# A nanobody against a DUF4242 protein, substitution by substitution

The nanobody covered a patch formed by two helices and the neighbouring loops of the DUF4242 domain-containing protein from Arenimonas sp. SCN 70-307. The patch combined nonpolar side chains and accessible backbone with a few polar and charged groups. No binding measurements lie behind this account: every structure and outcome was a prediction.

The target sequence, which may be one domain of the protein: MPQYLIEREIPGAGSMSGEQLRDASRHSNDVLAQLGPEIQWVHSYVAGDKIYCVYNAPSEDLIRSHAEKSGFPANRITPVSAVINPATAK

The starting nanobody: QVQLQESGGGSVQAGGSLTLSCAASGYTKSIVAMGWFRQAPGKENEGVAAIHLYINLTTYADSVKGRFTISRDNAKDTVYLRMNSLKPEDTAIYYCASLRIFPFDEAEVKYWGQGTQVTVSS

Predicted structure:
Amino acid sequence: MPQYLIEREIPGAGSMSGEQLRDASRHSNDVLAQLGPEIQWVHSYVAGDKIYCVYNAPSEDLIRSHAEKSGFPANRITPVSAVINPATAK
Amino acid sequence: QVQLQESGGGSVQAGGSLTLSCAASGYTKSIVAMGWFRQAPGKENEGVAAIHLYINLTTYADSVKGRFTISRDNAKDTVYLRMNSLKPEDTAIYYCASLRIFPFDEAEVKYWGQGTQVTVSS
Repeated sequence: MPQYLIEREIPGAGSMSGEQLRDASRHSNDVLAQLGPEIQWVHSYVAGDKIYCVYNAPSEDLIRSHAEKSGFPANRITPVSAVINPATAK
Repeated sequence: QVQLQESGGGSVQAGGSLTLSCAASGYTKSIVAMGWFRQAPGKENEGVAAIHLYINLTTYADSVKGRFTISRDNAKDTVYLRMNSLKPEDTAIYYCASLRIFPFDEAEVKYWGQGTQVTVSS
């Protein structure tokens, strides 16, 4: 399953309250349920004026459909070539 | 289909305040974001304020930050634009819009209201 990094330009994202983050997460999950099991949200980083999302999907089409249904932008979608961490050294 | 109806426009002296309302009707459960745009005479349409209805995230144009506040009612059917410390350059036709994508981009507008005039005299 291909993996994508999505950059979303959302002014004030890093200042969202815990309640706003929970509401955003719930809303995203509702949209994913509508789209079916082929698109999977892995996690997101919320920092500054952006949200950086990591998704598994067969193509960008489902990622763009998620963006349109959720009302959150998908300003840049980039295929992930690799994920590395300290264990990658082993 | 969605219909958007603005109200609350009018004339006011510089430094004054107005509150605009936008009521949405029709198939409103499909609306995820709403905003206000304005068009001053001889100028292009510009985004003023936007709100994501599911998470209450708001954003504003730099020219109105600290003076304007966008908000919504609990039913998500009505959004408001409270405009304080009004200046003559705020004179424009103000349009309510439903947006496909937060924050605001005219290309992402699904439905427009008819517009309401705001006139600020010096």

Residues are numbered sequentially along each chain, not by an antibody scheme. On the target, one helix supplied Gln20, Asp23, Ala24 and His27, and the other ended at Ser70, leading into a loop of Gly71, Phe72 and Pro73. Loop residues Ile10, Pro11 and Met16 extended the patch.

The binder met this surface with its three binding loops, the CDRs. CDR2 lay against the first helix and the target's Met16, Ser70 and Phe72. CDR3 reached the target's Pro11, Glu68 and the stretch from Gly71 to Pro73, while CDR1 touched Ser70 and Gly71.

## Round 1: H52I

Replacing the binder's His52, in CDR2, with isoleucine ranked far worse than the starting design. The histidine had hydrogen-bonded to the backbone of target Ser70 and rested against Phe72. With isoleucine, the binder could not be placed reliably, so there were no new contacts to interpret. Its hydrocarbon side chain cannot form that hydrogen bond, which may have contributed.

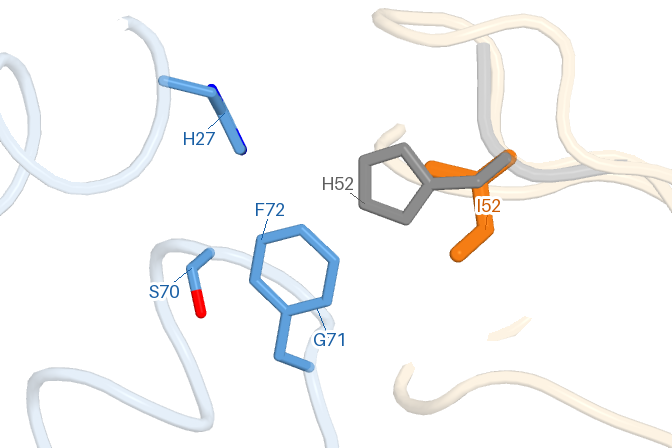
H52I is shown with the old side chain in gray, the new one in orange, and target His27, Ser70, Gly71 and Phe72 in blue. Only one of the repeated predictions is pictured each time, with dashes for its possible hydrogen bonds; the text goes by what most predictions agree on, which may be fewer bonds.

## Round 2: Y54R

Y54R, also in CDR2, was predicted to strengthen binding and was carried forward as the best design so far. Arginine lay against target His27, as tyrosine had, and the binder's Thr59 gained a contact with target Pro11. Arginine's long chain and flat charged tip can cover a ring much as an aromatic group does, but the contacts did not establish why it did better.

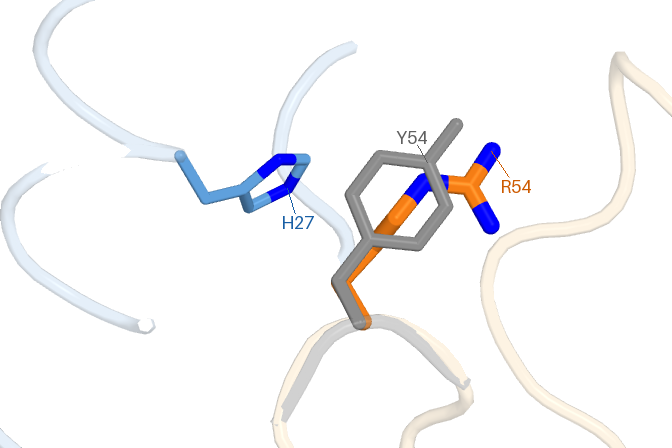
Y54R is shown beside target His27.

## Round 3: I101V

Shortening the binder's Ile101, in CDR3, to valine left the ranking about level with the best design so far, and isoleucine stayed. Valine still touched target Gly71, Phe72 and Pro73, suggesting that the extra carbon was dispensable. Elsewhere, binder Val32 gained contact with target Ser70 and binder His52 with target Gly71, while binder Asn56 lost its backbone hydrogen bond to target Gln20.

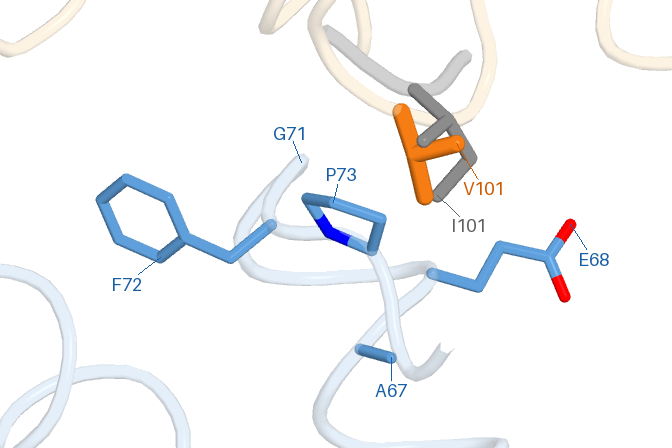
I101V appears with target Ala67, Glu68, Gly71, Phe72 and Pro73.

## Round 4: L57I

The CDR2 substitution L57I made little difference to predicted binding and was not kept. Both side chains sat against target Met16. Leucine and isoleucine are equal in size but branch at different carbons, and a flexible methionine could plausibly accommodate either.

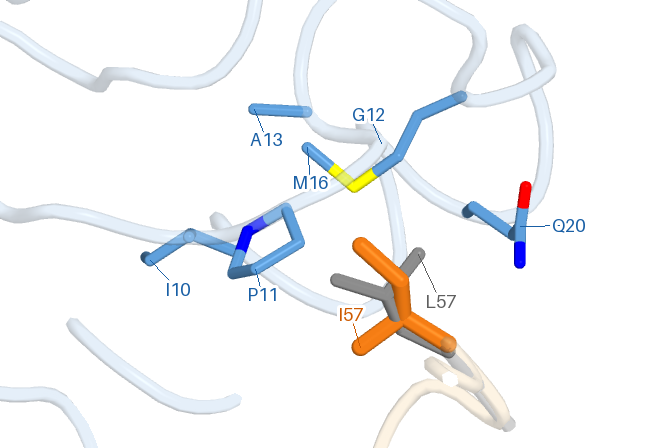
L57I is drawn near target Met16, Gln20 and the stretch from Ile10 to Ala13.

## Round 5: P103Y

With tyrosine replacing Pro103 in CDR3, the binder ranked worse than the best design so far. Proline had rested on target Pro11, whereas tyrosine met target Pro73 and hydrogen-bonded to Asn75. The new interactions apparently did not make up for losing proline, which offers a compact nonpolar ring and restricts the backbone of its loop.

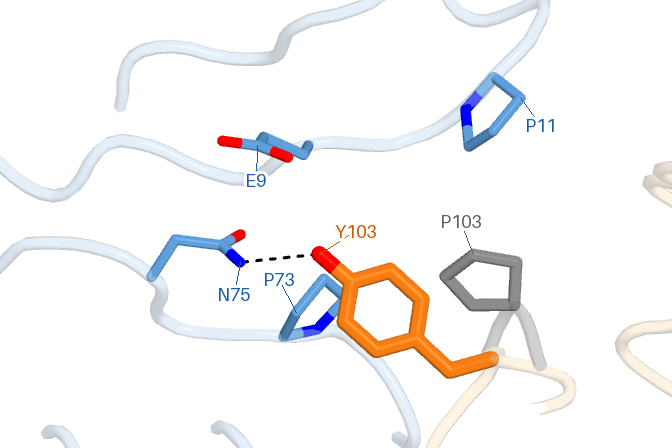
P103Y is shown among target Glu9, Pro11, Pro73 and Asn75.

## Round 6: I55L

I55L, in CDR2, was predicted to weaken binding greatly. Leucine kept isoleucine's contacts with target Asp23, Ala24 and Phe72 and added His27, but the backbones of binder residues 55 and 56 no longer hydrogen-bonded to target Gln20. Binder Thr59 left target Pro11, and binder Phe102 left target Ile10, which it touched in the best design so far.

There were gains too: binder Arg54 formed a hydrogen bond with target His27 and a salt bridge with Asp30, and binder Leu57 reached target Phe72. Moving the branch in the side chain seemed to have shifted the interface into a poorer overall fit, however attractive the new contacts looked.

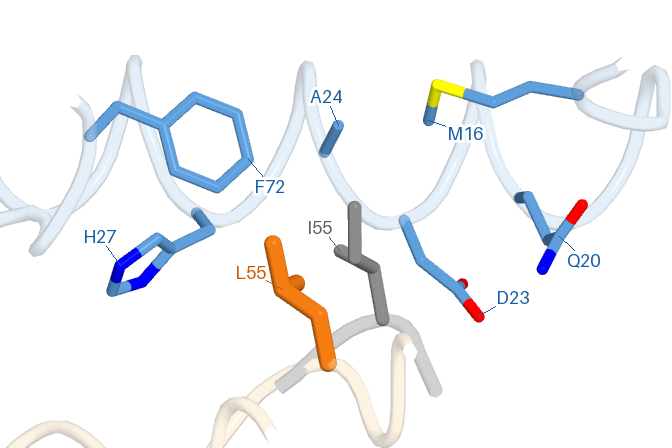
I55L appears with target Met16, Gln20, Asp23, Ala24, His27 and Phe72.

## Round 7: R54S

Serine in place of the binder's Arg54 ranked worse. It still touched target His27, which binder His52 now also contacted. However, the binder's Asn56, Thr59 and Phe102 parted from target Gln20, Pro11 and Ile10, respectively. A shorter side chain may have drawn CDR2 toward His27 at the expense of the rest of the patch.

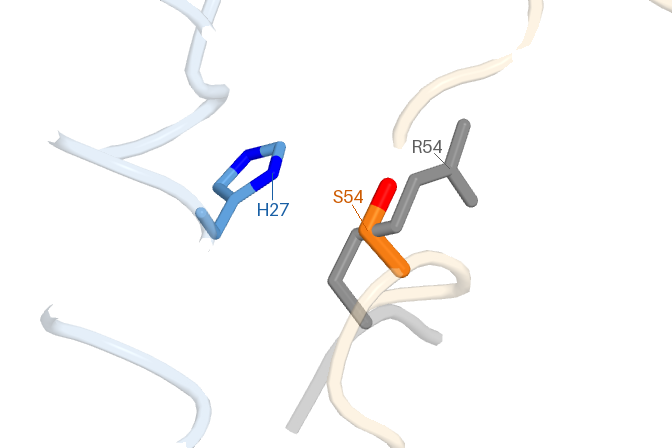
R54S is drawn next to target His27.

## Round 8: P103W

Predicted binding weakened when the binder's Pro103 became tryptophan. The new ring kept the contact with target Pro11, so the contacts alone did not explain the decline. Since tyrosine had also done worse, proline's small size or backbone restraint probably mattered more than simply reaching that target residue.

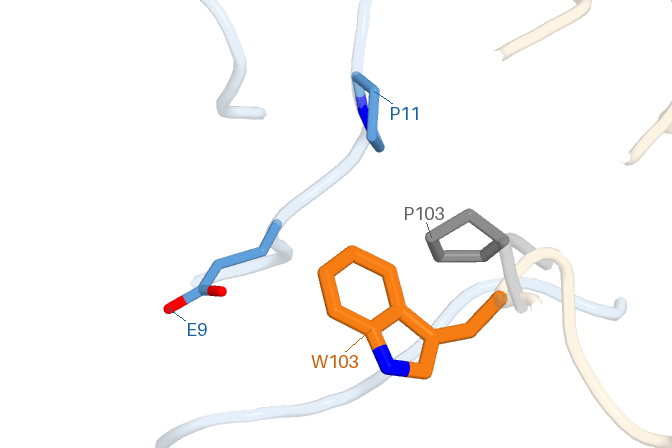
P103W is shown with target Glu9 and Pro11.

## Round 9: R54G

R54G, which removed this CDR2 side chain altogether, ranked worse than the best design so far. Glycine only grazed target His27, and the binder's His52 and Ile55 came into contact with that ring. As with serine, the binder lost the Asn56 hydrogen bond to target Gln20 and the contacts of its Thr59 and Phe102 with target Pro11 and Ile10. The shared pattern suggested that a large residue at position 54 helped keep the binder seated.

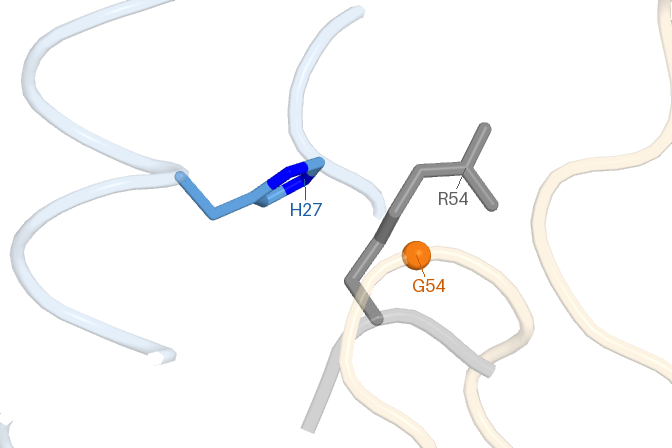
R54G appears beside target His27.

## Round 10: H52N

Changing the binder's His52 to asparagine ranked far worse. Asparagine made only glancing contact with target Ser70, Gly71 and Phe72, without histidine's hydrogen bond. The binder's Asn56, Thr59 and Ile101 also lost their respective contacts with target Gln20, Pro11 and Phe72. Asparagine can mimic some of histidine's hydrogen bonding, so the reach and shape of the ring probably mattered as well as its polarity.

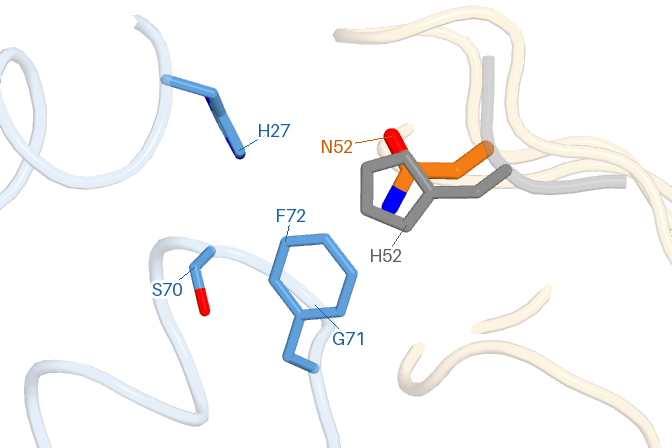
H52N is drawn with target His27, Ser70, Gly71 and Phe72.

## Round 11: I55T

Threonine in place of the binder's Ile55 was predicted to weaken binding. Like leucine, it touched target Asp23, Ala24, His27 and Phe72, and the backbone hydrogen bonds from binder residues 55 and 56 to target Gln20 disappeared. Binder His52 gained target His27, while binder Thr59 and Phe102 left target Pro11 and Ile10. Threonine branches at its beta carbon, as isoleucine does, but its hydroxyl may have been poorly suited to nonpolar neighbours.

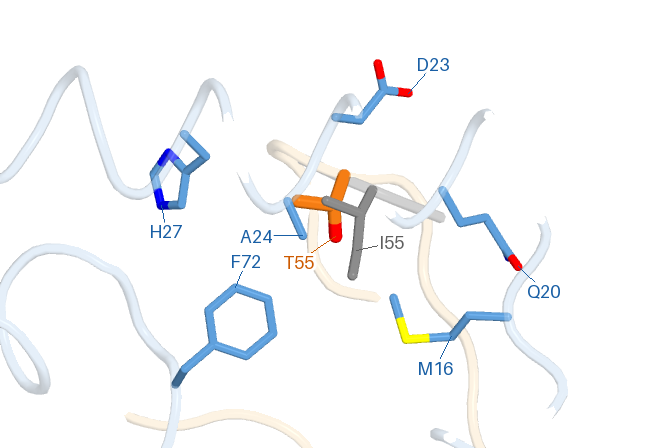
I55T is shown among target Met16, Gln20, Asp23, Ala24, His27 and Phe72.

## Round 12: H52R

The CDR2 substitution H52R ranked far below the best design so far. No dependable arrangement of the complex emerged, leaving arginine's contacts unknown. Although it is a good hydrogen-bond donor, arginine may have been too long for the space histidine occupied by target Ser70 and Phe72.

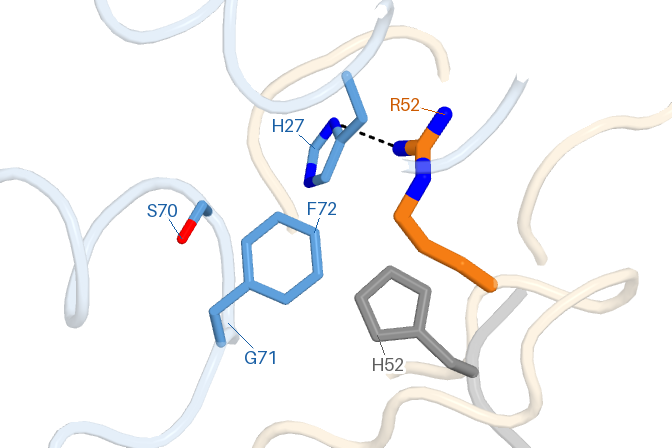
H52R appears with target His27, Ser70, Gly71 and Phe72.

## Round 13: I101L

Exchanging the binder's Ile101 for leucine left predicted binding essentially unchanged, and the substitution was not kept. Leucine covered the same target residues, Gly71, Phe72 and Pro73. Together with the valine result, this suggested that the site accepted aliphatic side chains with little regard for their branching.

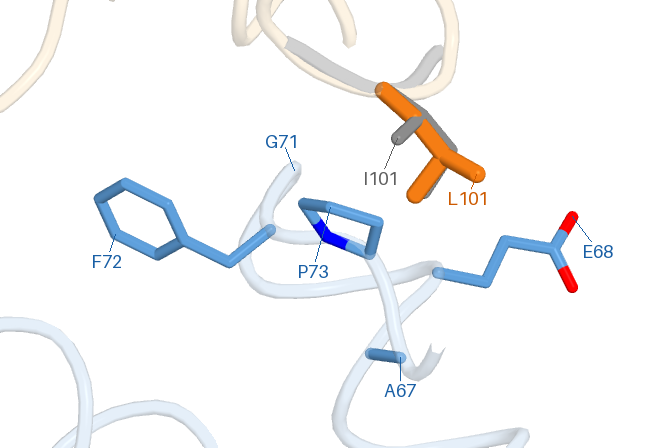
I101L is drawn near target Ala67, Glu68, Gly71, Phe72 and Pro73.

## Round 14: H52I

H52I, this time in the binder carrying Arg54, again ranked far worse. Here the complex could be interpreted: isoleucine touched target Phe72 but made no hydrogen bond to Ser70. Binder Asn56 lost its bond to target Gln20, and binder Ile101 came away from target Gly71 and Phe72. Nonpolar contact alone seemed unable to replace histidine.

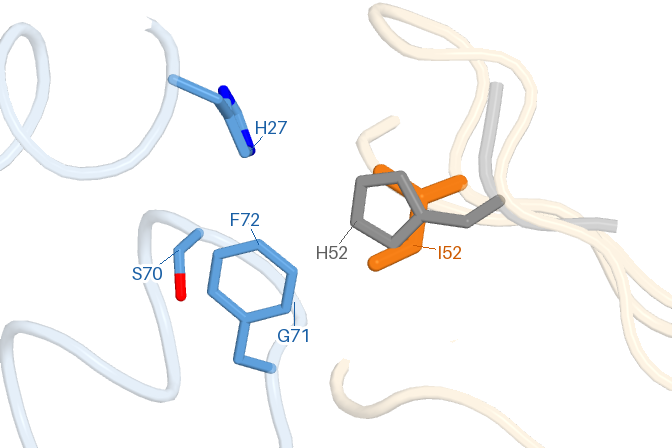
H52I is shown near target His27, Ser70, Gly71 and Phe72.

## Round 15: L57R

Putting arginine in place of the binder's Leu57 was predicted to weaken binding sharply. Leucine had lain against target Met16, but the variant's position on the target was too uncertain to assign contacts. Given that isoleucine had been tolerated, the likely difficulty was a longer, charged side chain at a nonpolar spot.

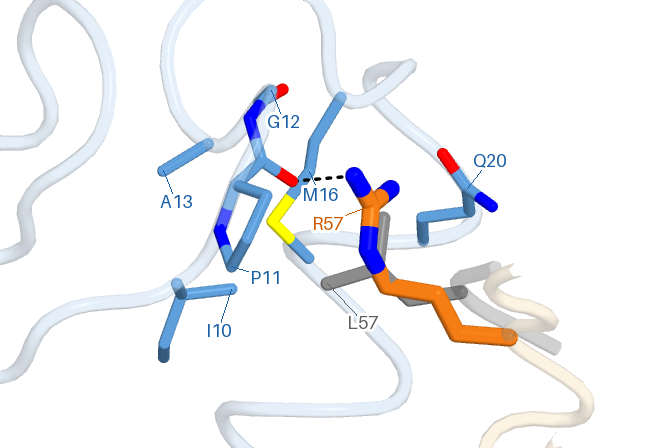
L57R appears with target Met16, Gln20 and the stretch from Ile10 to Ala13.

## Round 16: T59N

T59N, in CDR2, ranked about the same as the best design so far, and threonine was retained. Asparagine touched target Pro11 just as threonine had. This contact apparently did not depend on which of the two small polar side chains supplied it.

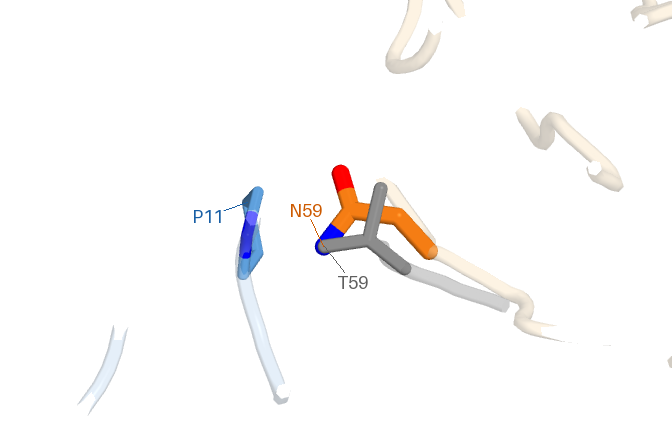
T59N is drawn beside target Pro11.

## Round 17: F102S

The binder ranked far worse when Phe102, in CDR3, became serine. Phenylalanine had leaned on target Ile10 while its backbone hydrogen-bonded to the backbone of target Gly71. Serine kept no consistent contact, and the binder's Asn56, Leu57 and Ile101 lost target Gln20, Met16 and Gly71, respectively. Serine has the same backbone groups, so the aromatic side chain had probably helped hold the loop where that bond could form.

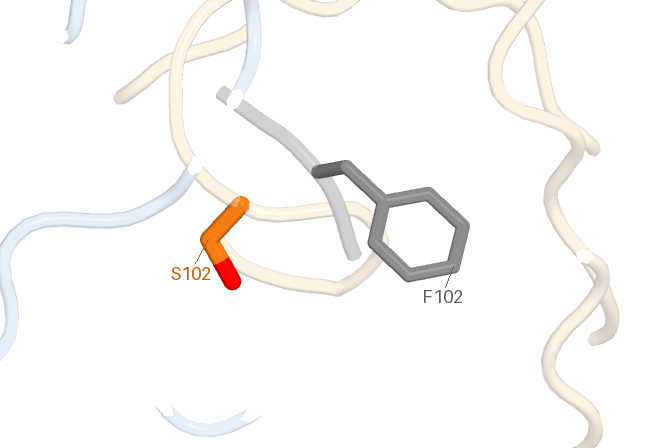
F102S is shown with the old binder laid onto the new pose and no target residue close enough to be drawn.

## Round 18: I55V

Trimming the binder's Ile55 to valine ranked better, and this became the best design so far. Valine kept the contacts with target Ala24 and Phe72, gave up Asp23, and rested against Gln20 instead of hydrogen-bonding to it. Binder Asn56 kept its own bond to target Gln20, which it had lost with leucine and threonine. Valine may have fitted because it remained both nonpolar and beta-branched while taking up less room.

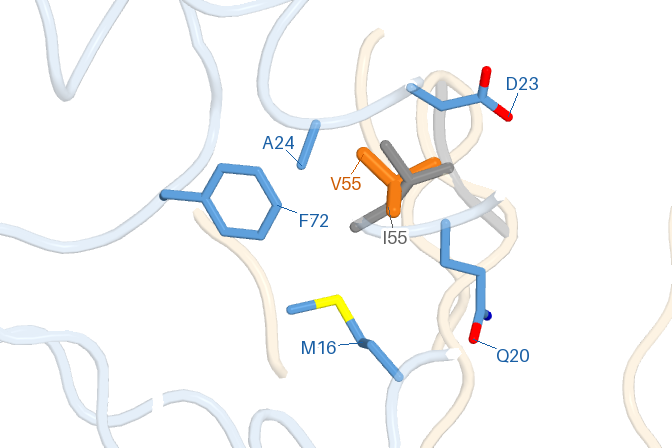
I55V appears among target Met16, Gln20, Asp23, Ala24 and Phe72.

## The final design

The best design overall carried Y54R and I55V. It ranked far better than the starting nanobody, and its interface was predicted with moderate confidence.

Its sequence: QVQLQESGGGSVQAGGSLTLSCAASGYTKSIVAMGWFRQAPGKENEGVAAIHLRVNLTTYADSVKGRFTISRDNAKDTVYLRMNSLKPEDTAIYYCASLRIFPFDEAEVKYWGQGTQVTVSS

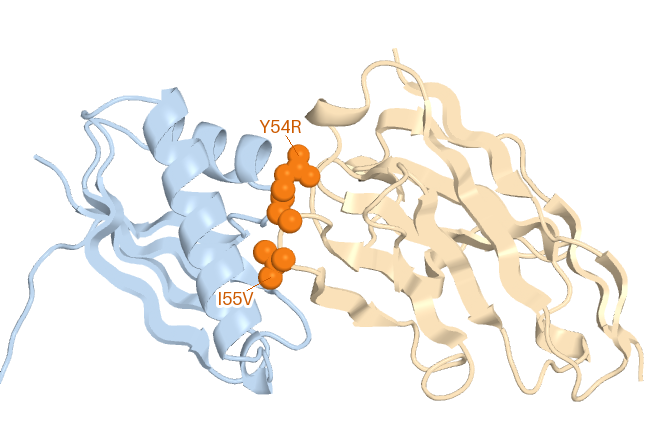
The whole final complex is shown with the target in pale blue, the binder in pale orange, and the side chains changed by Y54R and I55V as orange spheres.

## What this target wants from a binder

The predictions favored an interface carried by CDR2 and CDR3, with nonpolar contact around target Phe72 and hydrogen bonds to the target backbone at Ser70 and Gly71. The binder's His52 and Phe102 supplied those bonds, and every replacement tried at either position ranked far worse. Binder Asn56 added a backbone bond to target Gln20, often lost in poorer designs, though once without cost.

At binder position 55, the predictions preferred a compact, nonpolar, beta-branched side chain, with valine ahead of isoleucine. Position 54 favored a large residue against target His27, with arginine the best of those tried, and position 103 favored proline against target Pro11. There was more freedom elsewhere in the binder: leucine or isoleucine served at 57, either of those or valine at 101, and threonine or asparagine at 59.

The predictions argued against replacing the binder's His52, and against serine at 102, very small residues at 54, leucine or threonine at 55, arginine at 57 and large aromatics at 103. They favored preserving the fit across the whole patch over gaining a hydrogen bond or salt bridge at its expense.